Fitting a nanobody to a bacterial nucleotidyltransferase domain

This site posed a problem of mixed chemistry. A cluster of aspartates lay close to exposed hydrophobic side chains and small hydroxyl-bearing residues. Covering nonpolar surface can be favorable, but covering a carboxylate or hydroxyl costs it its water unless the binder offers a substitute. The target was a bacterial polymerase beta nucleotidyltransferase domain-containing protein, and the binder was a nanobody of 115 residues. All structures and binding outcomes described here came from computation, and none was measured.

Target sequence: MIDLSFDHLEIVKDILRRCAPHCEVRAFGSRVAGKAKPYSDLDLVLVSTEKLSFKQVSLLRTAFEESKLPFRVDVLDWQTLSPTFRQIVLQKYEVLQGKDKFAETVEVR

Starting nanobody sequence: QVQLQESGGGLVQPGGSLRLSCAASGSISRIKALGWYRQPPGKQREWVATIYGEVLELYADSVKGRFAISRDNAKNTVYLQMNDLKPEDTAVYYCNANDGTRESWGQGTQVTVSS

Here is the predicted structure of the unmutated complex.
Amino acid sequence: MIDLSFDHLEIVKDILRRCAPHCEVRAFGSRVAGKAKPYSDLDLVLVSTEKLSFKQVSLLRTAFEESKLPFRVDVLDWQTLSPTFRQIVLQKYEVLQGKDKFAETVEVR
Amino acid sequence: QVQLQESGGGLVQPGGSLRLSCAASGSISRIKALGWYRQPPGKQREWVATIYGEVLELYADSVKGRFAISRDNAKNTVYLQMNDLKPEDTAVYYCNANDGTRESWGQGTQVTVSS
Repeated sequence: MIDLSFDHLEIVKDILRRCAPHCEVRAFGSRVAGKAKPYSDLDLVLVSTEKLSFKQVSLLRTAFEESKLPFRVDVLDWQTLSPTFRQIVLQKYEVLQGKDKFAETVEVR
Repeated sequence: QVQLQESGGGLVQPGGSLRLSCAASGSISRIKALGWYRQPPGKQREWVATIYGEVLELYADSVKGRFAISRDNAKNTVYLQMNDLKPEDTAVYYCNANDGTRESWGQGTQVTVSS
């Protein structure tokens, strides 16, 4: 579903588990719609009942910047998105990390 | 923040076509979400189409297969090709640029579909 190599997906999942273990995380944009290029951004939105702290968002962004991924990862907070941008995300997204599912699983199968 | 100006609206018969243009005051190459909205007479503004990044096109169900959105970064312009127009497509059409939290709107262009 998500246009990422196995190795890149594992890097992404590891960072999400370490830095935002209790957030639902949705991927959207070109890597979900099937038109991504190798250099296309990975667009992520973190979904929580409350606005994420600056520290949490900064931790995620820094982890992605320091990773071996050969593309940018754009990290957004659902609570800060404009209503029109939320509708864009809702058109087509994939759940990379579920709130409850992340607590249960660490393995790719 | 860019300034946006729509053009290309007008009066057209049912089944006809129009192409709307949205000219930006500056570069649109880094703007991830560019879109079209419309406000029918007496109704609230509703979403029509979005181009996200360079290639991802999203459409409202009511216009799928009839409308096509595109962007030309060299001309700083977003287009909406509207085919097989119906009276229900009558509205003021607005261009929108959105980076997630901040957005810009154009002034609107009138499209009227009538016999």

Residues were numbered sequentially along each chain, without an antibody numbering scheme. At the start, the nanobody's CDR1 reached the target's Asp41, Asp43 and Asp74, and its CDR2 lay across Phe28, Gly29 and the helical residues Phe85, Ile88 and Gln91. CDR3 met the target's Thr80, Ser82 and Thr84. Every mutation was made in the nanobody, and each variant was compared with the best design so far, called the parent.

The first variant, E103H, replaced a CDR3 glutamate that hydrogen bonded to the target's Thr84. It scored far below the parent for predicted binding. No reliable bound arrangement emerged, so the histidine's contacts could not be read. An imidazole may have been a poor substitute for a carboxylate beside this hydroxyl.

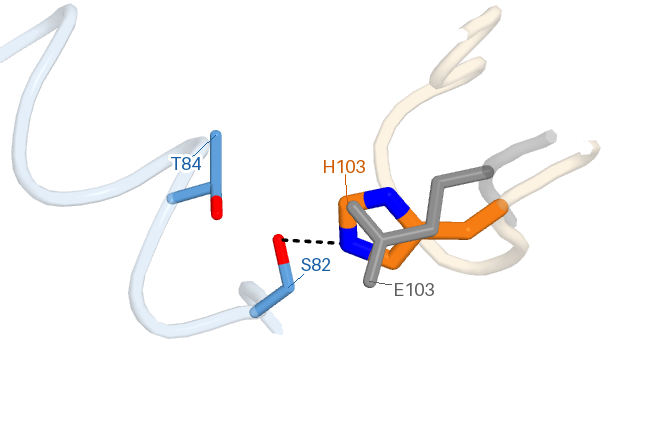
E103H near the target's Ser82 and Thr84, with the old side chain gray, the new one orange and target residues blue. Here and below, any dashes link polar atoms that lie close in one sampled model; the text counts only contacts that most of the models share.

E103D shortened the same glutamate, the partner of the target's Thr84, by one methylene. Computed binding went up, and this variant became the parent. Asp103 hydrogen bonded to both Ser82 and Thr84 and packed against the latter, which the nanobody's Trp105 now touched too. The shorter chain probably placed its carboxylate where both hydroxyls could reach it.

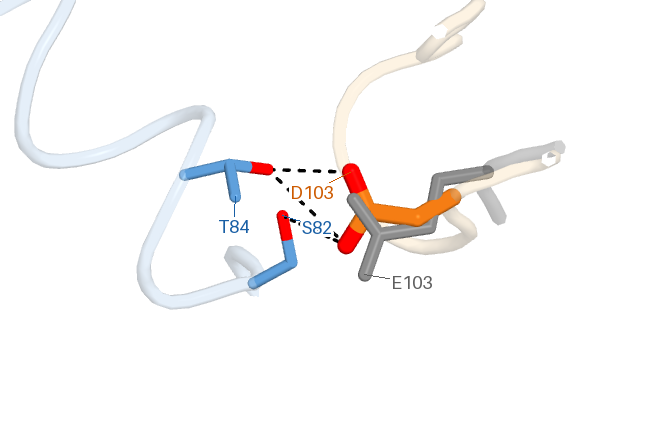
E103D beside the target's Ser82 and Thr84.

V55I+N98L altered Val55 in CDR2, which rested on the target's Lys35, and Asn98 in CDR3, which hydrogen bonded to Ser82 and Thr84 and touched Phe85. Predicted binding was essentially unchanged, so the parent stayed. Ile55 still met Lys35, while Leu98 traded the hydrogen bonds for packing against Thr84, Phe85 and Ile88. New nonpolar contact may have offset the polar loss, although some neighboring packing also disappeared.

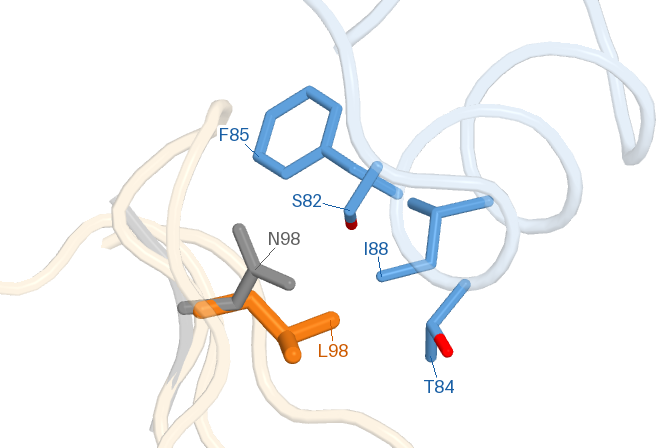
N98L among the target's Ser82, Thr84, Phe85 and Ile88.

L58Y put an aromatic ring in place of a CDR2 leucine that lay against the target's Gln91. The variant was a poorer predicted binder and was dropped. Tyr58 reached Ile88 as well as Gln91, but the nanobody's Trp47 lost Gln91, Asp103 lost its bond to Ser82, and Trp105 left Thr84. In this parent, accommodating the ring seemed to disturb contacts elsewhere.

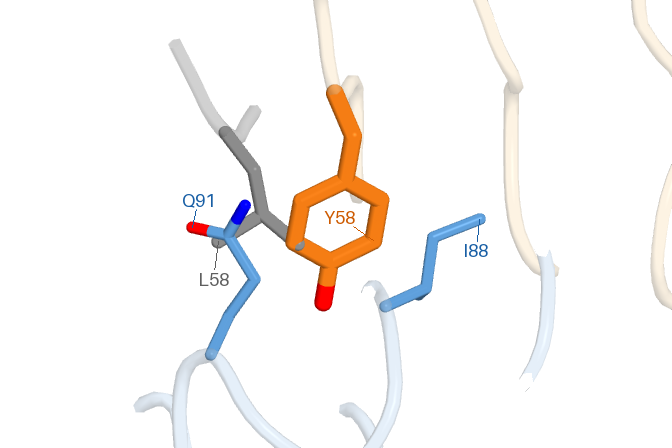
L58Y next to the target's Ile88 and Gln91.

G53R+G100A changed two glycines. Gly53 in CDR2 had no lasting contact, while Gly100 in CDR3 made a backbone-to-backbone hydrogen bond with the target's Ser82. The pair scored above the parent in predicted binding and was carried forward. Arg53 formed salt bridges with Asp41, Asp43 and Asp74, as suits a guanidinium group that can donate hydrogen bonds in several directions. Ala100 kept the backbone bond and set its methyl against Leu76 and Phe85. Either mutation, or both, could have supplied the gain.

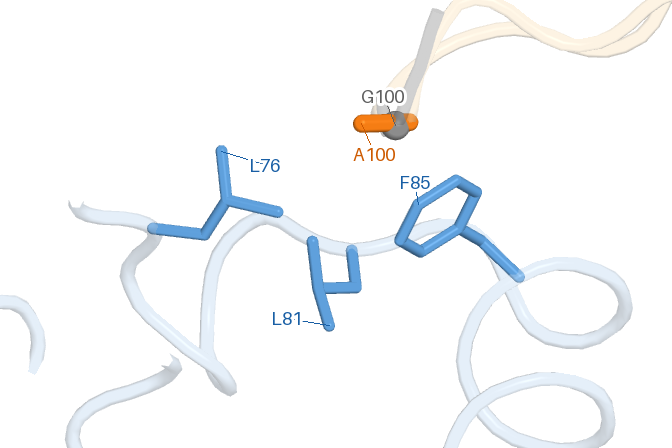
G100A with the target's Leu76, Leu81 and Phe85.

L56T replaced a CDR2 leucine that covered the target's Gly29 and Ala33. Computed binding hardly moved, and the leucine was retained. Thr56 hydrogen bonded to the backbone of the target's Ser30, while the nanobody's Leu58 lost touch with Gln91. The polar bond apparently made up for the lost packing and no more.

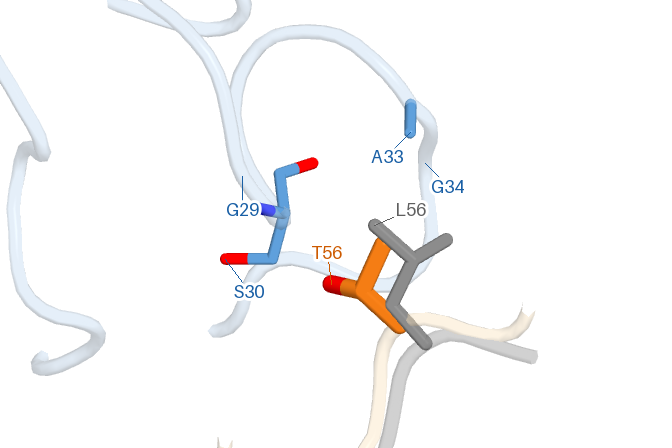
L56T near the target's Gly29, Ser30, Ala33 and Gly34.

T101A+D103Y changed Thr101, which leaned on the target's Thr80, and Asp103, which bonded to Ser82 and Thr84. By the binding score it was far inferior, and it was discarded. Ala101 only grazed Thr80, and Tyr103 lay against Ser82 without the aspartate's hydrogen bonds. Losing the carboxylate was a plausible cause, though the smaller residue at 101 may have contributed.

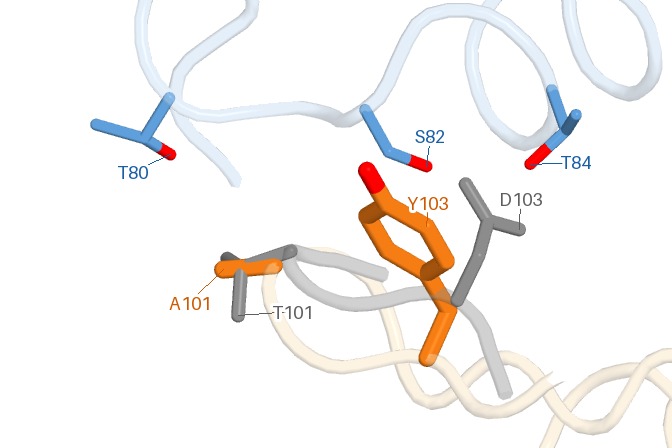
D103Y and T101A facing the target's Thr80, Ser82 and Thr84.

A33F+A100F enlarged two nanobody alanines. Ala33 in CDR1 touched the target's Phe85, and Ala100 touched Leu76 and Phe85 while bonding to the Ser82 backbone. Computed binding went down steeply, leaving the parent in place. The prediction gave no trustworthy complex. Since methyl groups already reached the target from both positions, there may have been no room for one or both rings.

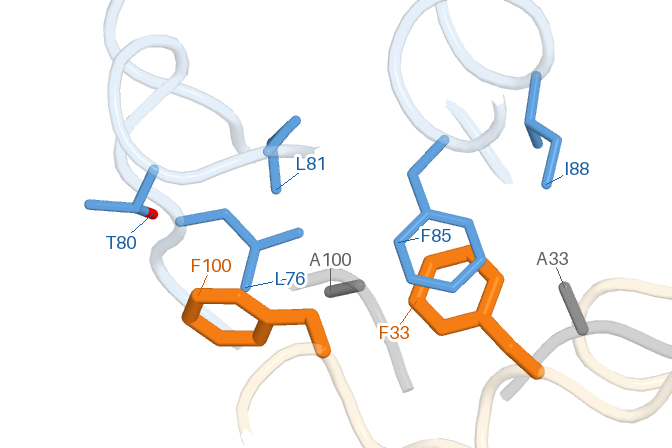
A100F and A33F with the target's Leu76, Thr80, Leu81, Phe85 and Ile88.

T50I+Y52N acted on CDR2, where Thr50 touched the target's Ile88 and Tyr52 packed against Phe28, Gly29, Asp43 and Phe85, also hydrogen bonding to Asp43. This was a poorer predicted binder and was not kept. Ile50 still met Ile88, but Asn52 made no persistent contact. The nanobody's Arg53 stopped packing against Asp41, and its Glu54 came near the like-charged Asp43. The tyrosine was the likelier loss, since it offered a ring to the nonpolar surface and a hydroxyl to the acid.

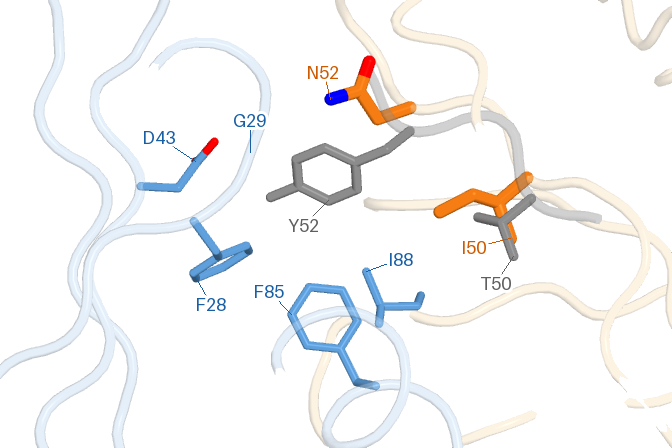
Y52N and T50I across the target's Phe28, Gly29, Asp43, Phe85 and Ile88.

R53A+D103E removed the arginine paired with the target's aspartates and lengthened the aspartate bonded to Ser82 and Thr84. It scored below the parent for predicted binding, so Arg53 and Asp103 remained. Ala53 had no stable partner, and Glu103 bonded only to Thr84. Glutamate had already compared unfavorably with aspartate here, so the decline could not be assigned to the lost salt bridges alone.

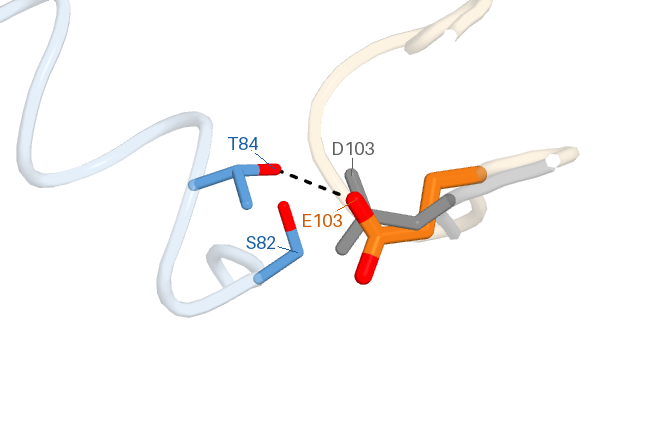
D103E beside the target's Ser82 and Thr84.

L34V+L58Y changed Leu34 in CDR1, which had no regular target contact, and Leu58, the neighbor of the target's Gln91. The variant was superior by the binding score and became the parent. Val34 also stayed clear of the target, Tyr58 packed against Gln91, and the nanobody's Leu56 gained contact with Ser30. These contacts did not explain why L58Y had fared poorly alone. Val34 may have adjusted the nanobody's own packing, but the parent had also acquired Arg53 and Ala100 since then.

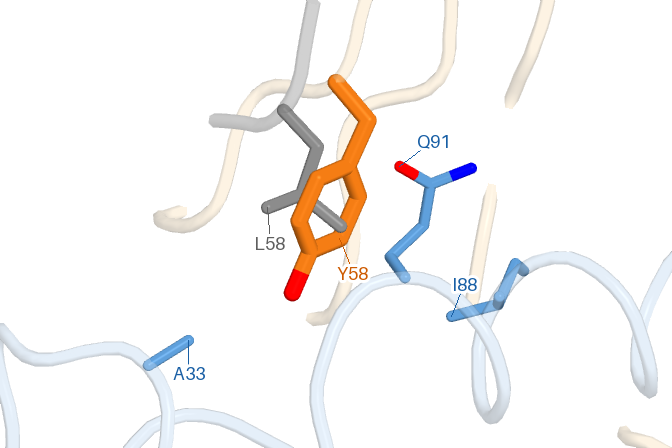
L58Y with the target's Ala33, Ile88 and Gln91.

N98Y+D103L replaced both CDR3 side chains that hydrogen bonded to the target's Ser82 and Thr84. Computed binding went down sharply, and the variant was set aside. Tyr98 packed against Leu81, Ser82 and Phe85 and bonded to the Ser82 backbone, while Leu103 scarcely reached Ser82. The nanobody's Tyr37 gained a bond to Thr84, but its Tyr52 lost Gly29 and Ile88. The new contacts probably could not replace the compact polar network.

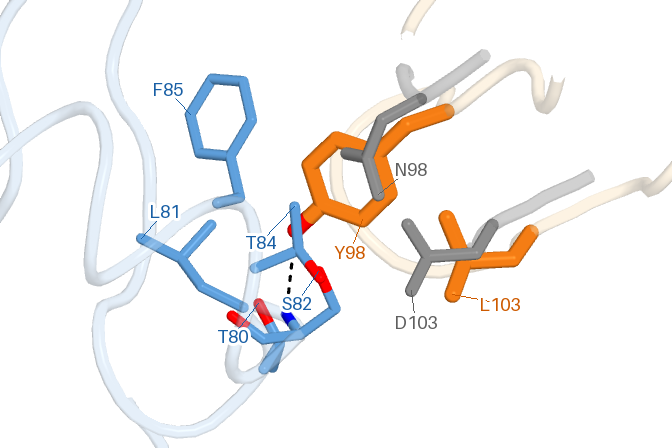
N98Y and D103L with the target's Thr80, Leu81, Ser82, Thr84 and Phe85.

I28T changed a CDR1 isoleucine that had no sustained contact with the target. The variant scored level with the parent for predicted binding and was not adopted. Thr28 also stayed out of the interface, which likely explained the indifference.

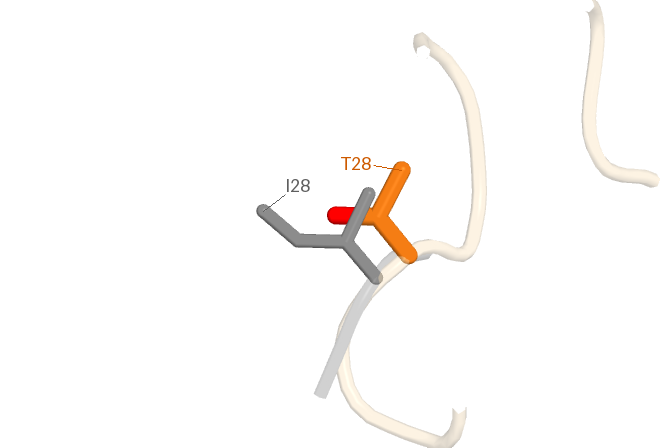
I28T, with no target residue close enough to be drawn.

N98Y+A100L enlarged Asn98, bonded to the target's Ser82 and Thr84, and Ala100, which sat against Leu76 and Phe85. The result was a much poorer predicted binder, and the parent stood. Tyr98 bonded to the Ser82 backbone but not to Thr84. Leu100 kept the nonpolar contacts but lost the backbone hydrogen bond, and the nanobody's Thr101 left Thr80. The added bulk may have pushed CDR3 out of position.

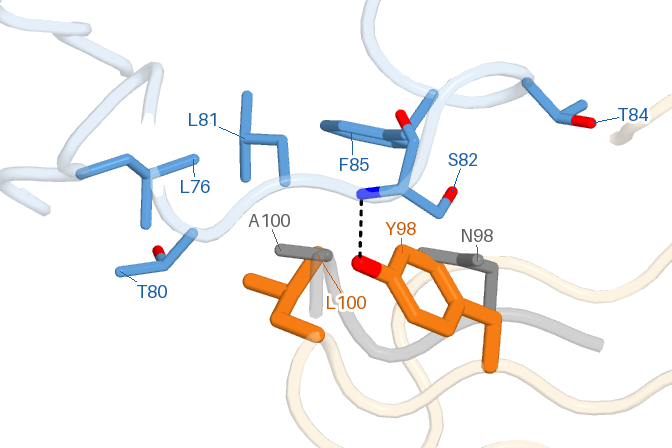
A100L and N98Y against the target's Leu76, Thr80, Leu81, Ser82, Thr84 and Phe85.

Y58K+N98L replaced the tyrosine on the target's Gln91 and the asparagine that met Ser82, Thr84 and Phe85. It scored well below the parent in predicted binding and was rejected. Lys58 still touched Gln91, but Leu98 touched only Thr84, and the nanobody's Asp103 lost its hold on that threonine. N98L had been tolerated alongside V55I, when it also reached Phe85 and Ile88. The damage could therefore have come from Lys58, or from a leucine that fitted this parent less well.

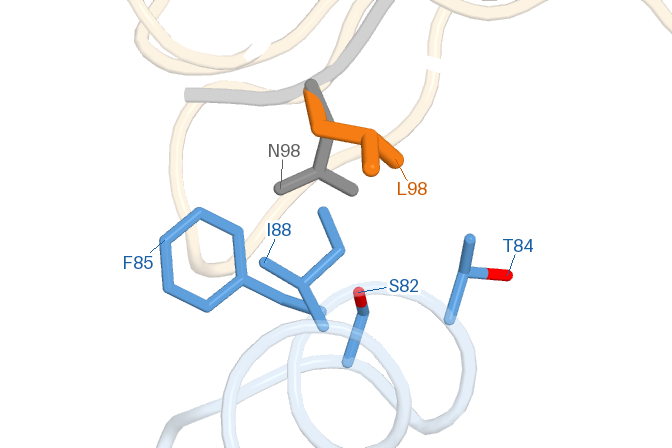
N98L near the target's Ser82, Thr84, Phe85 and Ile88.

K32E+N98F changed Lys32 in CDR1, which formed a salt bridge with the target's Asp74 and touched Phe85, together with Asn98, the partner of Ser82 and Thr84. It was greatly inferior by the binding score and went no further. No dependable binding geometry was found. A glutamate would be expected to repel the aspartates, and phenylalanine could not supply the amide's hydrogen bonds, but the two effects were not separated.

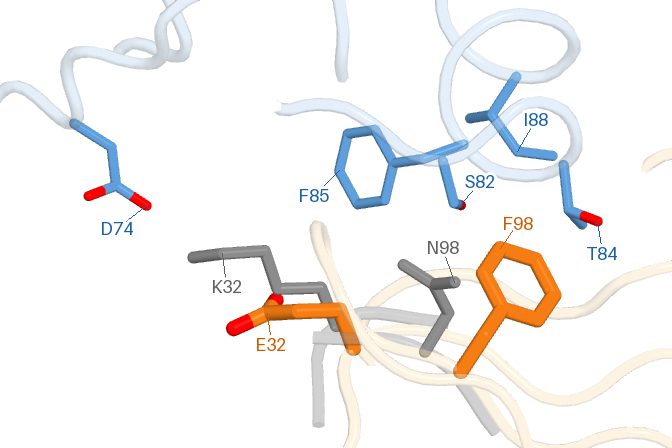
N98F and K32E with the target's Asp74, Ser82, Thr84, Phe85 and Ile88.

N96Y replaced a CDR3 asparagine that only brushed the target's Thr84. Computed binding stayed about where it was, and the parent was kept. Tyr96 did pack against Thr84, suggesting that there was room for a ring here but little to gain from one.

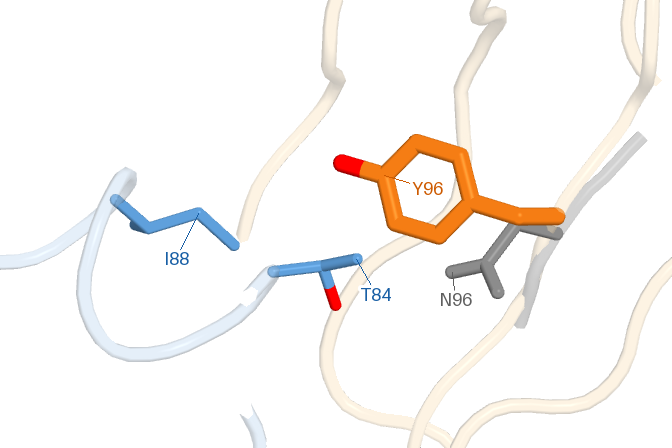
N96Y beside the target's Thr84 and Ile88.

The best design overall carried L34V+G53R+L58Y+G100A+E103D. It was a far better predicted binder than the starting nanobody, and its interface was modelled with confidence.

Final nanobody sequence: QVQLQESGGGLVQPGGSLRLSCAASGSISRIKAVGWYRQPPGKQREWVATIYREVLEYYADSVKGRFAISRDNAKNTVYLQMNDLKPEDTAVYYCNANDATRDSWGQGTQVTVSS

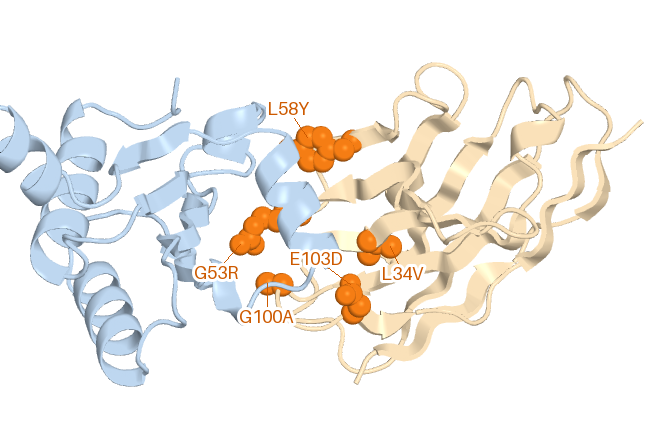
The final complex, with the target pale blue, the nanobody pale orange and the side chains that differ from the start as orange spheres.

Taken together, the predictions favored matching each patch of the target with its own chemistry. Positive side chains, Lys32 and Arg53, faced the target's aspartates, while Tyr52 linked Asp43 to the nonpolar surface of Phe28, Phe85 and Ile88. The target's Ser82 and Thr84 were best served by short polar groups, Asn98 and Asp103, and the preference for aspartate at 103 was the one gain traced to a single mutation. Beside the target's Leu76 and Phe85, a small residue such as Ala100 added packing while preserving the backbone bond to Ser82.

Around this core, the nanobody's Tyr37, Thr50, Leu56 and Thr101 supplied further packing. Position 56 also accepted threonine, and Tyr58 was favored only in the later parent and together with Val34. Although most of the evidence came from paired mutations, the predictions argued against negative charge facing the aspartates, loss of the ring at 52, large side chains at 33 and 100, aromatic residues at 98, and trading away the short carboxylate at 103.